Nanobody recognition of a DUF732 domain protein from Mycolicibacterium mengxianglii

The surface covered here was a greasy groove on the target's helices, lined by valine, leucine and proline, with two lysines at one edge and the chain's C-terminal tail alongside. The target was a DUF732 domain-containing protein from Mycolicibacterium mengxianglii, and the binder was a nanobody. Every structure and every binding outcome below was computed, and none was measured. Whether any of these proteins really binds is unknown.

Target sequence: MAALLIGGCGGDEQAAADETFISDLSSDDYWRNTDRANAIDAGHAFCDAVIDLNSQGKTGVDAVSRMLGRYGLKSGPVLLKAAKTNYCPDVDLG
Starting nanobody: QVQLVESGGGLVQPRGSLRLSCAASGFTPSLVRMSWYRQAPGKEREMVSTIIEFLNYTNYSDSVKGRFTISRDNAKNTVYLHMNSLKPEDTAVYYCNADLFYPPPWGQGTQVTVSS

Predicted starting complex, target first:
């Protein structure tokens, strides 16, 4: 969490995370050709699923498996690494 | 066919070190949650350490934190458990596990014995 901006102005913090997230995706052909808003939504969908599992006392590993199945073994890892790094770095994956 | 083979166990003195190996075949271990478990006589099998390499994620049980390190060798499809500062309480059969949609059955494991 040391890299997160802290304060009452969440707009600047979110925009910075989105820029880094998109930059992390740029190495992958599928995500490079994906609409920006849709890519960001996919990243948040992963993190939201893990956070929900963690709130139930479960690890998020099932969300990892599901997203690898959805996006494949080339592009899925790129999305998930970028999303964890930028949107949900502290989640419990077991 | 998916296969996991544990090795590297043995008899060691207290405060000694061992490196356990888990050789994986039939899948890509960097893309799944790989874990080490152990079972001492008369006790339940317990998680020791876990790694999800592509996410740069590792975790350890409290009993081994600071003493054990999990790692991977991409070239060999092998996961390692580096065990340092061993104690008699670490005596157990150690098992490797992969969190796959259809996981392989538990193997025979590798015995670690720390003399008292």
């Amino acid at each position: 969490m040391a890299a997160l901006l802290i304060g009452g102005c969440g707009g600047d913090e979110q925009a910075a995370a989105d820029e880094t997230f998109i930059s992390d995706l740029s190495s992958d052909d599928y995500w490079r050709n994906t609409d920006r808003a849709n890519a960001i939504d996919a990243g948040h969908a992963f993190c939201d699923a893990v956070i929900d599992l963690n709130s139930q006392g479960k690890t998020g590993v099932d969300a990892v498996s599901r997203m690898l199945g959805r996006y494949g073994l080339k592009s899925g890892p790129v999305l998930l690494k970028a999303a964890k790094t930028n949107y949900c770095p502290d989640v419990d994956l077991g | 066919q998916v296969q996991l083979v544990e090795s590297g166990g043995g008899l060691v003195q207290p405060r000694g070190s061992l490196r356990l190996s888990c050789a994986a075949s039939g899948f890509t271990p960097s893309l799944v949650r790989m874990s080490w478990y152990r079972q001492a006589p008369g006790k339940e099998r317990e998680m020791v350490s876990t790694i999800i390499e592509f996410l740069n994620y590792t975790n350890y049980s409290d009993s081994v934190k600071g003493r054990f390190t999990i790692s991977r060798d991409n070239a060999k499809n092998t996961v390692y458990l580096h065990m340092n500062s061993l104690k008699p309480e670490d005596t157990a059969v150690y098992y490797c596990n992969a969190d796959l949609f259809y996981p392989p059955p538990w193997g025979q494991g590798t015995q670690v014995t720390v003399s008292s």

Residues were numbered sequentially along each chain. In the starting model, binder F54 (CDR2) sat on target V64, L68, P77 and L80, with binder L55 beside it on L80 and K81. Binder L31 (CDR1) packed against L73 and P77. Binder R33, Y57 and N59 hydrogen-bonded to the target, largely to the backbone of its tail, where binder T50 and I52 also packed. Each mutant was compared with the parent sequence, the best design so far, and replaced it only if predicted to bind better.

1. The first mutant was L31->R/Y57->L. Binder L31 packed on target L73 and P77; binder Y57 packed on L93 and G94, and its side chain hydrogen-bonded to D92 and to the backbone of L93 and G94. The L31->R/Y57->L variant's affinity probably sank far below that of the parent sequence, which was retained. R31 kept only L73, L57 packed on K84 instead of the tail, and binder R33 lost its hydrogen bonds. One likely factor is that leucine's side chain cannot hydrogen-bond, though the two replacements were not separated.

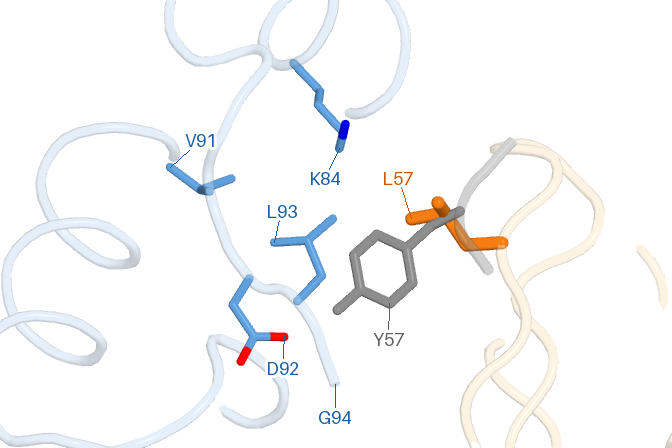
Close-up of Y57->L, with the old side chain gray, the new one orange, and target residues K84, V91, D92, L93 and G94 blue. Here and below, any dashes link polar atoms that lie close in one sampled model; the discussion ignores those that don't recur across predictions.

2. The next mutant was N56->D/F101->L. Binder N56 (CDR2) only grazed target K81, and binder F101 (CDR3) had no steady contact. It seems from the model that the N56->D/F101->L variant bound the target more strongly than the parent sequence, so both replacements were carried forward. D56 formed a salt bridge with K81, a plausible reason given their opposite charges. Binder Y57 gained packing on K84 and gave up packing on G94. L101 still made no steady contact, so its share is unknown.

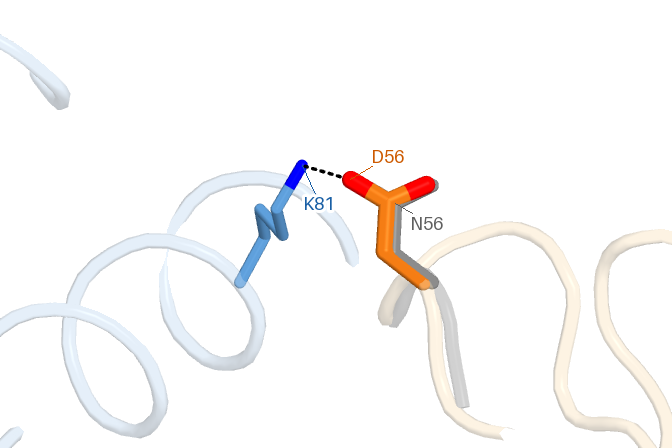
Close-up of N56->D beside target K81.

3. The mutant L31->N/R33->Q changed two CDR1 positions. Binder L31 packed on target L73 and P77, while R33 packed on V61 and hydrogen-bonded to T59 and to the backbone of L93. The interaction between the target and the L31->N/R33->Q variant was predicted to suffer badly, and the parent sequence stood. The model gave no reliable placement, so new contacts could not be read. Polar asparagine probably suits greasy L73 and P77 less well than leucine, but R33 changed too.

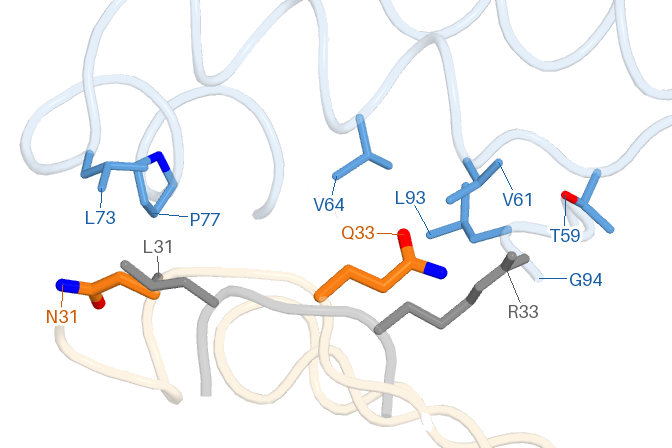
Close-up of R33->Q and L31->N, with target residues T59, V61, V64, L73, P77, L93 and G94.

4. The mutant L31->F/D99->E paired CDR1 with CDR3. Binder L31 packed on target L73 and P77; binder D99 came only marginally near V61. What L31->F/D99->E was predicted to do to binding was weaken it greatly, and the parent sequence remained. F31 held L73 but not P77, E99 had no steady contact, and binder R33 lost its bond to T59, while Y57 regained packing on G94. These modest shifts do not clearly explain so large a drop.

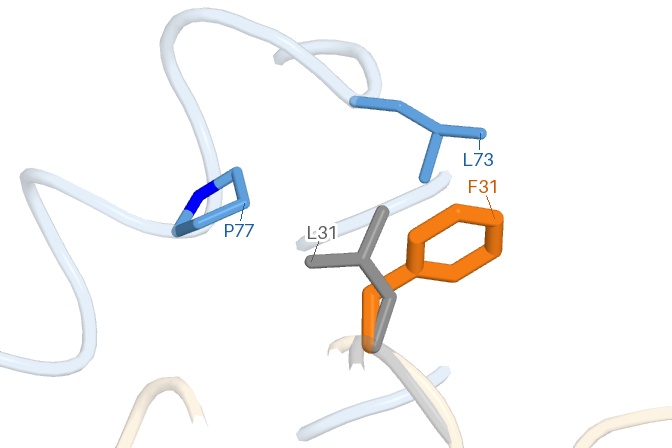
Close-up of L31->F, with target residues L73 and P77.

5. The mutant I52->S/D56->N altered two CDR2 positions. Binder I52 packed on target L93, and D56 held the salt bridge with K81. As a result of I52->S/D56->N, affinity toward the target was predicted to be lost by a wide margin; the parent sequence was kept. No trustworthy bound arrangement emerged. Asparagine carries no charge to pair with K81, and serine offers little greasy surface, so either change could have contributed.

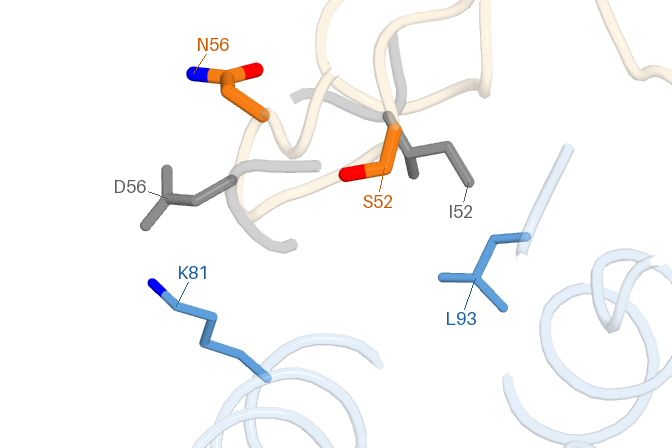
Close-up of D56->N and I52->S laid onto the earlier design's pose, with target residues K81 and L93.

6. The mutant F54->R/Y57->E changed both CDR2 aromatics. Binder F54 packed on target V64, L68, P77 and L80; binder Y57 packed on K84 and L93, and its side chain hydrogen-bonded to the backbone of L93 and G94. The F54->R/Y57->E variant's affinity probably fell far below that of the parent sequence, which stayed in place. The modelled position was too uncertain to interpret. Placing arginine's charge among greasy residues was probably costly, though Y57->E may have mattered as well.

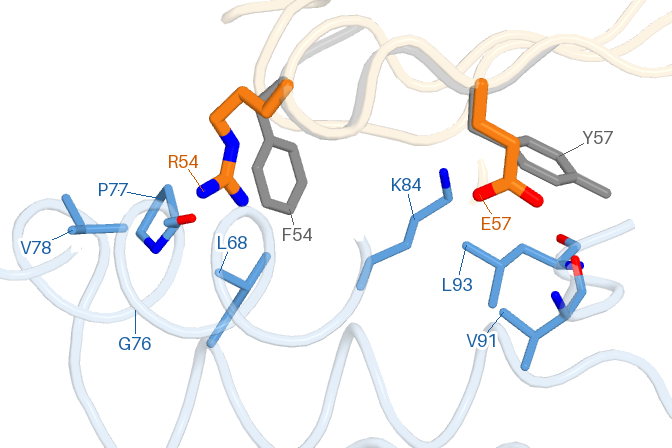
Close-up of F54->R and Y57->E laid onto the earlier design's pose, with target residues including L68, P77, K84 and L93.

7. The mutant T50->R/F54->W enlarged two CDR2 side chains. Binder T50 packed on target G94, and F54 on V64, L68, P77 and L80. It seems from the prediction that the T50->R/F54->W variant bound the target far less strongly than the parent sequence, which was unchanged. The new contacts could not be assigned with confidence. Added bulk at either position may have been hard to accommodate.

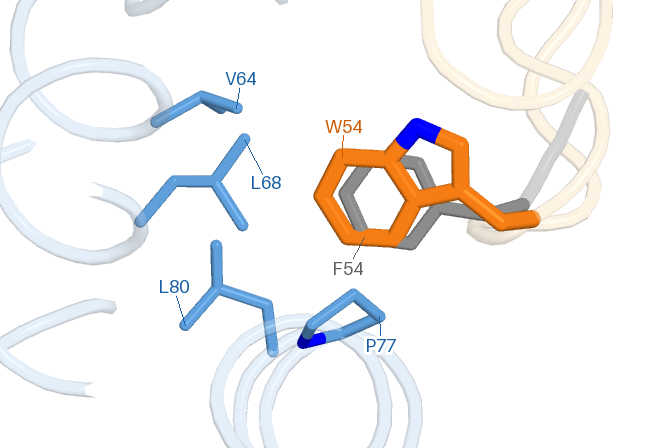
Close-up of F54->W, with target residues V64, L68, P77 and L80.

8. The mutant L55->E/Y57->L again touched CDR2. Binder L55 packed on target L80 and K81; Y57 packed on K84 and L93 and hydrogen-bonded to the backbone of L93 and G94. The interaction between the target and the L55->E/Y57->L variant was predicted to suffer severely, so the parent sequence held. The model did not settle on a dependable interface. Leucine at 57 could not replace the tyrosine side chain's hydrogen bonds, a likely part of the loss.

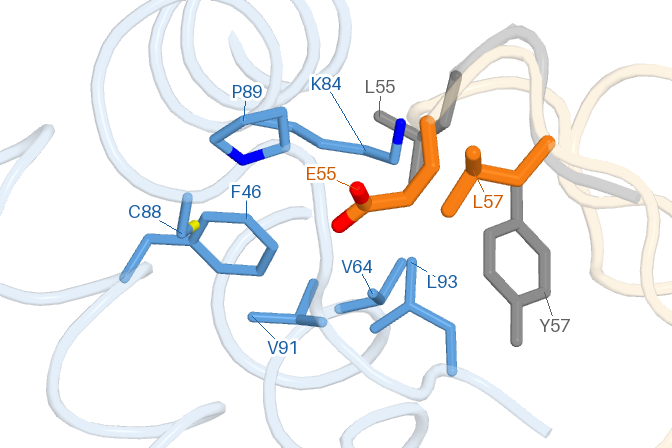
Close-up of L55->E and Y57->L laid onto the earlier design's pose, with target residues including V64, K84, V91 and L93.

9. The mutant L55->V/D56->S shortened two neighbors in CDR2. Binder L55 packed on target L80 and K81, and D56 made its salt bridge with K81. What L55->V/D56->S was predicted to do to binding was weaken it heavily, and the parent sequence was retained. Again, no contacts could be read reliably. Serine has no charge to offer K81, while valine is smaller than leucine; the pair does not show which counted more.

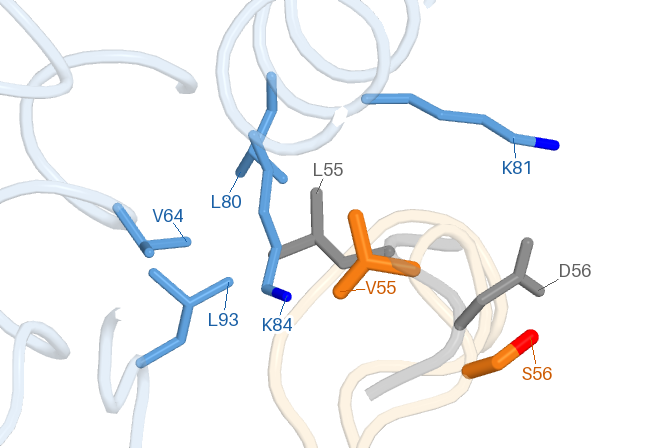
Close-up of L55->V and D56->S, with target residues V64, L80, K81, K84 and L93.

10. The mutant P29->I/V32->G altered two CDR1 positions. Neither binder P29 nor binder V32 had a steady contact with the target. As a result of P29->I/V32->G, affinity toward the target was predicted to be gained, and both replacements joined the parent sequence. I29 and G32 still touched nothing steadily, but binder L100 (CDR3) now packed on target V61, V64 and S65, while F54 lost V64. The gain may have come indirectly through L100; the contacts do not show how.

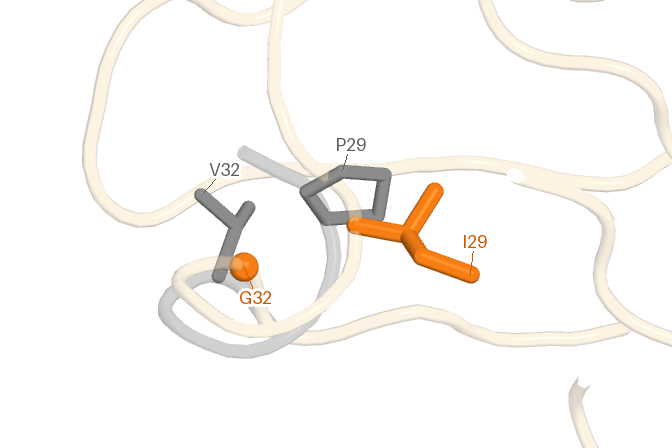
Close-up of P29->I and V32->G, with no target residue close enough to be drawn.

11. The mutant L31->E/D56->L moved a negative charge onto one position and off another. Binder L31 packed on target L73, and D56 was salt-bridged to K81. The L31->E/D56->L variant's affinity probably sank below that of the parent sequence, which was kept. E31 made no steady contact, L56 packed on K81 without the salt bridge, and binder L100 lost V61. Losing the charge pair is a plausible cause, but so is losing the greasy contact at 31.

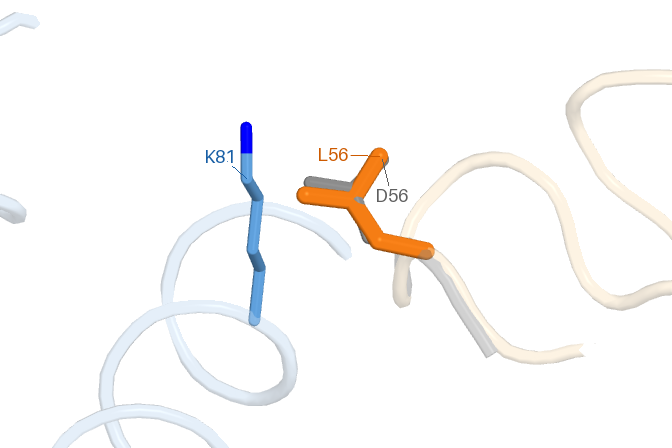
Close-up of D56->L beside target K81.

12. The mutant D56->M/L100->M put methionine at two positions. Binder D56 paired with target K81, and L100 packed on V61, V64 and S65. It seems from the model that the D56->M/L100->M variant bound the target much less strongly than the parent sequence, which remained. Its interface could not be placed with confidence. Uncharged methionine cannot form the salt bridge, a probable contribution; the effect at 100 was not isolated.

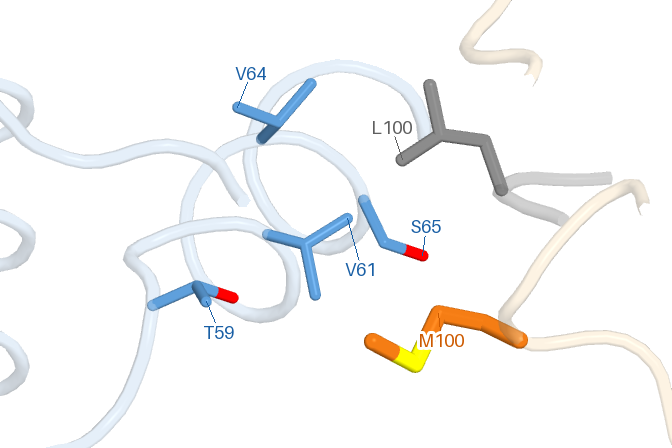
Close-up of L100->M laid onto the earlier design's pose, with target residues T59, V61, V64 and S65.

13. The mutant I52->S/F54->W changed two CDR2 side chains that faced greasy residues. Binder I52 packed on target L93, and F54 on L68 and P77. The interaction between the target and the I52->S/F54->W variant was predicted to suffer greatly, and the parent sequence stood. The model left the new contacts unresolved. Small, polar serine was probably a poor substitute against L93, although tryptophan's bulk may also have hurt.

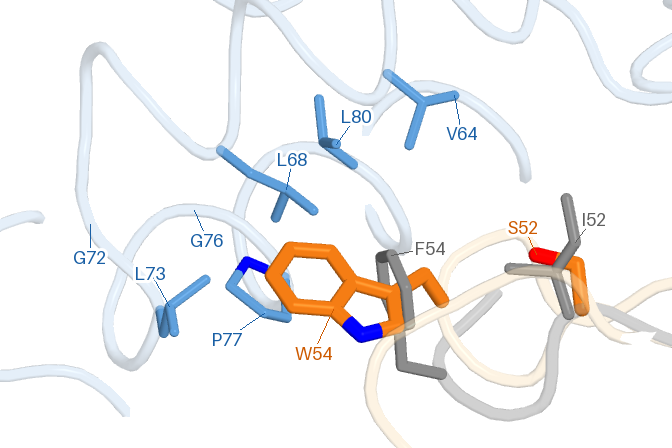
Close-up of F54->W and I52->S laid onto the earlier design's pose, with target residues including V64, L68, L73, P77 and L80.

14. The mutant R33->V/F54->Y joined CDR1 and CDR2. Binder R33 packed on target V61, and its side chain hydrogen-bonded to the backbone of L93; F54 packed on L68 and P77. What R33->V/F54->Y was predicted to do to binding was weaken it severely, leaving the parent sequence as before. No firm arrangement could be read. Valine's side chain cannot hydrogen-bond, which may explain part of the loss; tyrosine's added hydroxyl may explain some too.

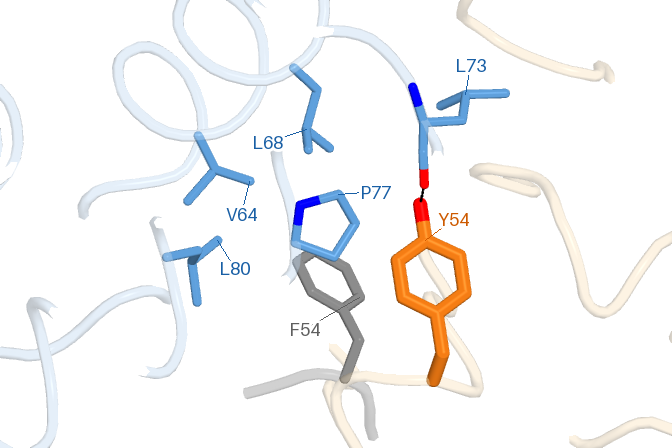
Close-up of F54->Y, with target residues V64, L68, L73, P77 and L80.

15. The mutant F54->W/L100->F enlarged two greasy side chains. Binder F54 packed on target L68 and P77, and L100 on V61, V64 and S65. As a result of F54->W/L100->F, affinity toward the target was predicted to be lost by a large margin, and the parent sequence was kept. Yet W54 packed on V64, L68, P77 and L80, and F100 on V61, V64 and L68. The contacts therefore do not explain the loss; strain from the extra bulk is only a possibility.

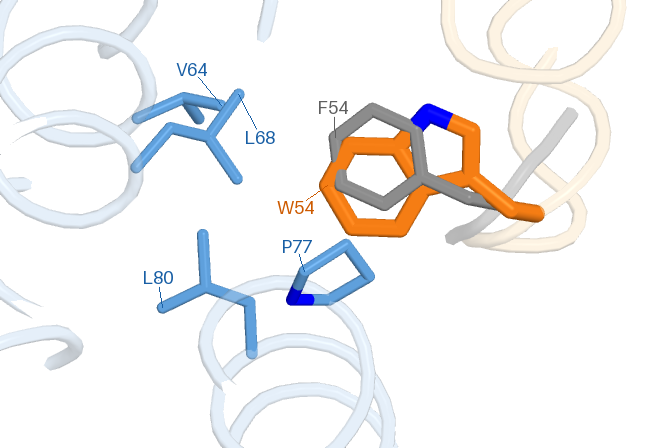
Close-up of F54->W, with target residues V64, L68, P77 and L80.

16. The mutant I52->M/D56->K returned to CDR2. Binder I52 packed on target L93, and D56 was salt-bridged to K81. The I52->M/D56->K variant's affinity probably dropped far below that of the parent sequence, which was not replaced. The model offered no dependable contacts. Lysine at 56 would put like charges near each other, a probable cost, though I52->M was not tested apart from it.

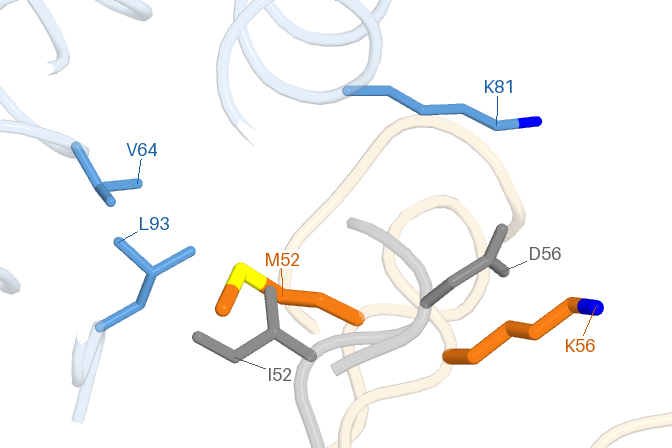
Close-up of I52->M and D56->K, with target residues V64, K81 and L93.

The best predicted design was therefore the starting nanobody carrying P29->I, V32->G, N56->D and F101->L.

Final nanobody: QVQLVESGGGLVQPRGSLRLSCAASGFTISLGRMSWYRQAPGKEREMVSTIIEFLDYTNYSDSVKGRFTISRDNAKNTVYLHMNSLKPEDTAVYYCNADLLYPPPWGQGTQVTVSS

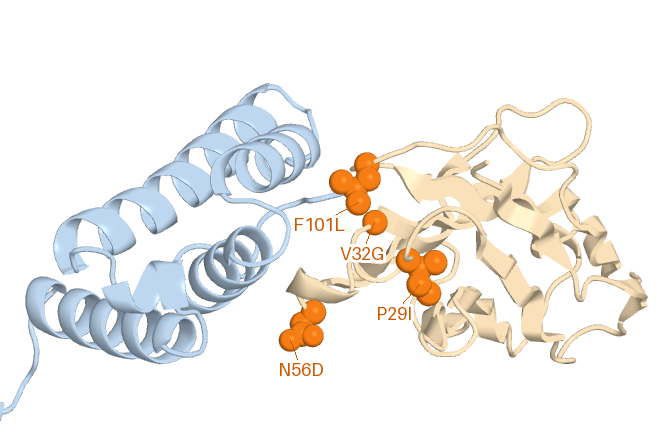
The whole final complex, with the target pale blue, the binder pale orange, and the side chains that differ from the start shown as orange spheres.

What this target wants from a binder, so far as the predictions go, is a greasy center with a few well-placed polar contacts around it. At binder position 54 they favor phenylalanine over target L68 and P77: arginine, tyrosine and tryptophan all appeared in losing mutants, tryptophan with three different partners. Leucine is favored at 31, 55 and 100, and isoleucine at 52; even greasy substitutes there, such as phenylalanine at 31 or methionine at 52, came with losses.

Position 56 is best given a negative charge to meet target K81. Asparagine, serine, leucine, methionine and lysine there all accompanied weaker predicted binding. Tyrosine at 57 and arginine at 33 both packed and hydrogen-bonded to the target's tail, and no substitute tried at either kept pace. Threonine at 50 and asparagine at 59 also met G94, but the first was tested only once, alongside another change, and the second never.

The predictions advise against charge in the greasy groove, against extra bulk at 54, and against giving up the partner of K81. They also suggest that loop residues without target contacts, such as 29 and 32, deserve attention. Every mutant carried two replacements, so these preferences are patterns across pairs, not proven effects of single residues.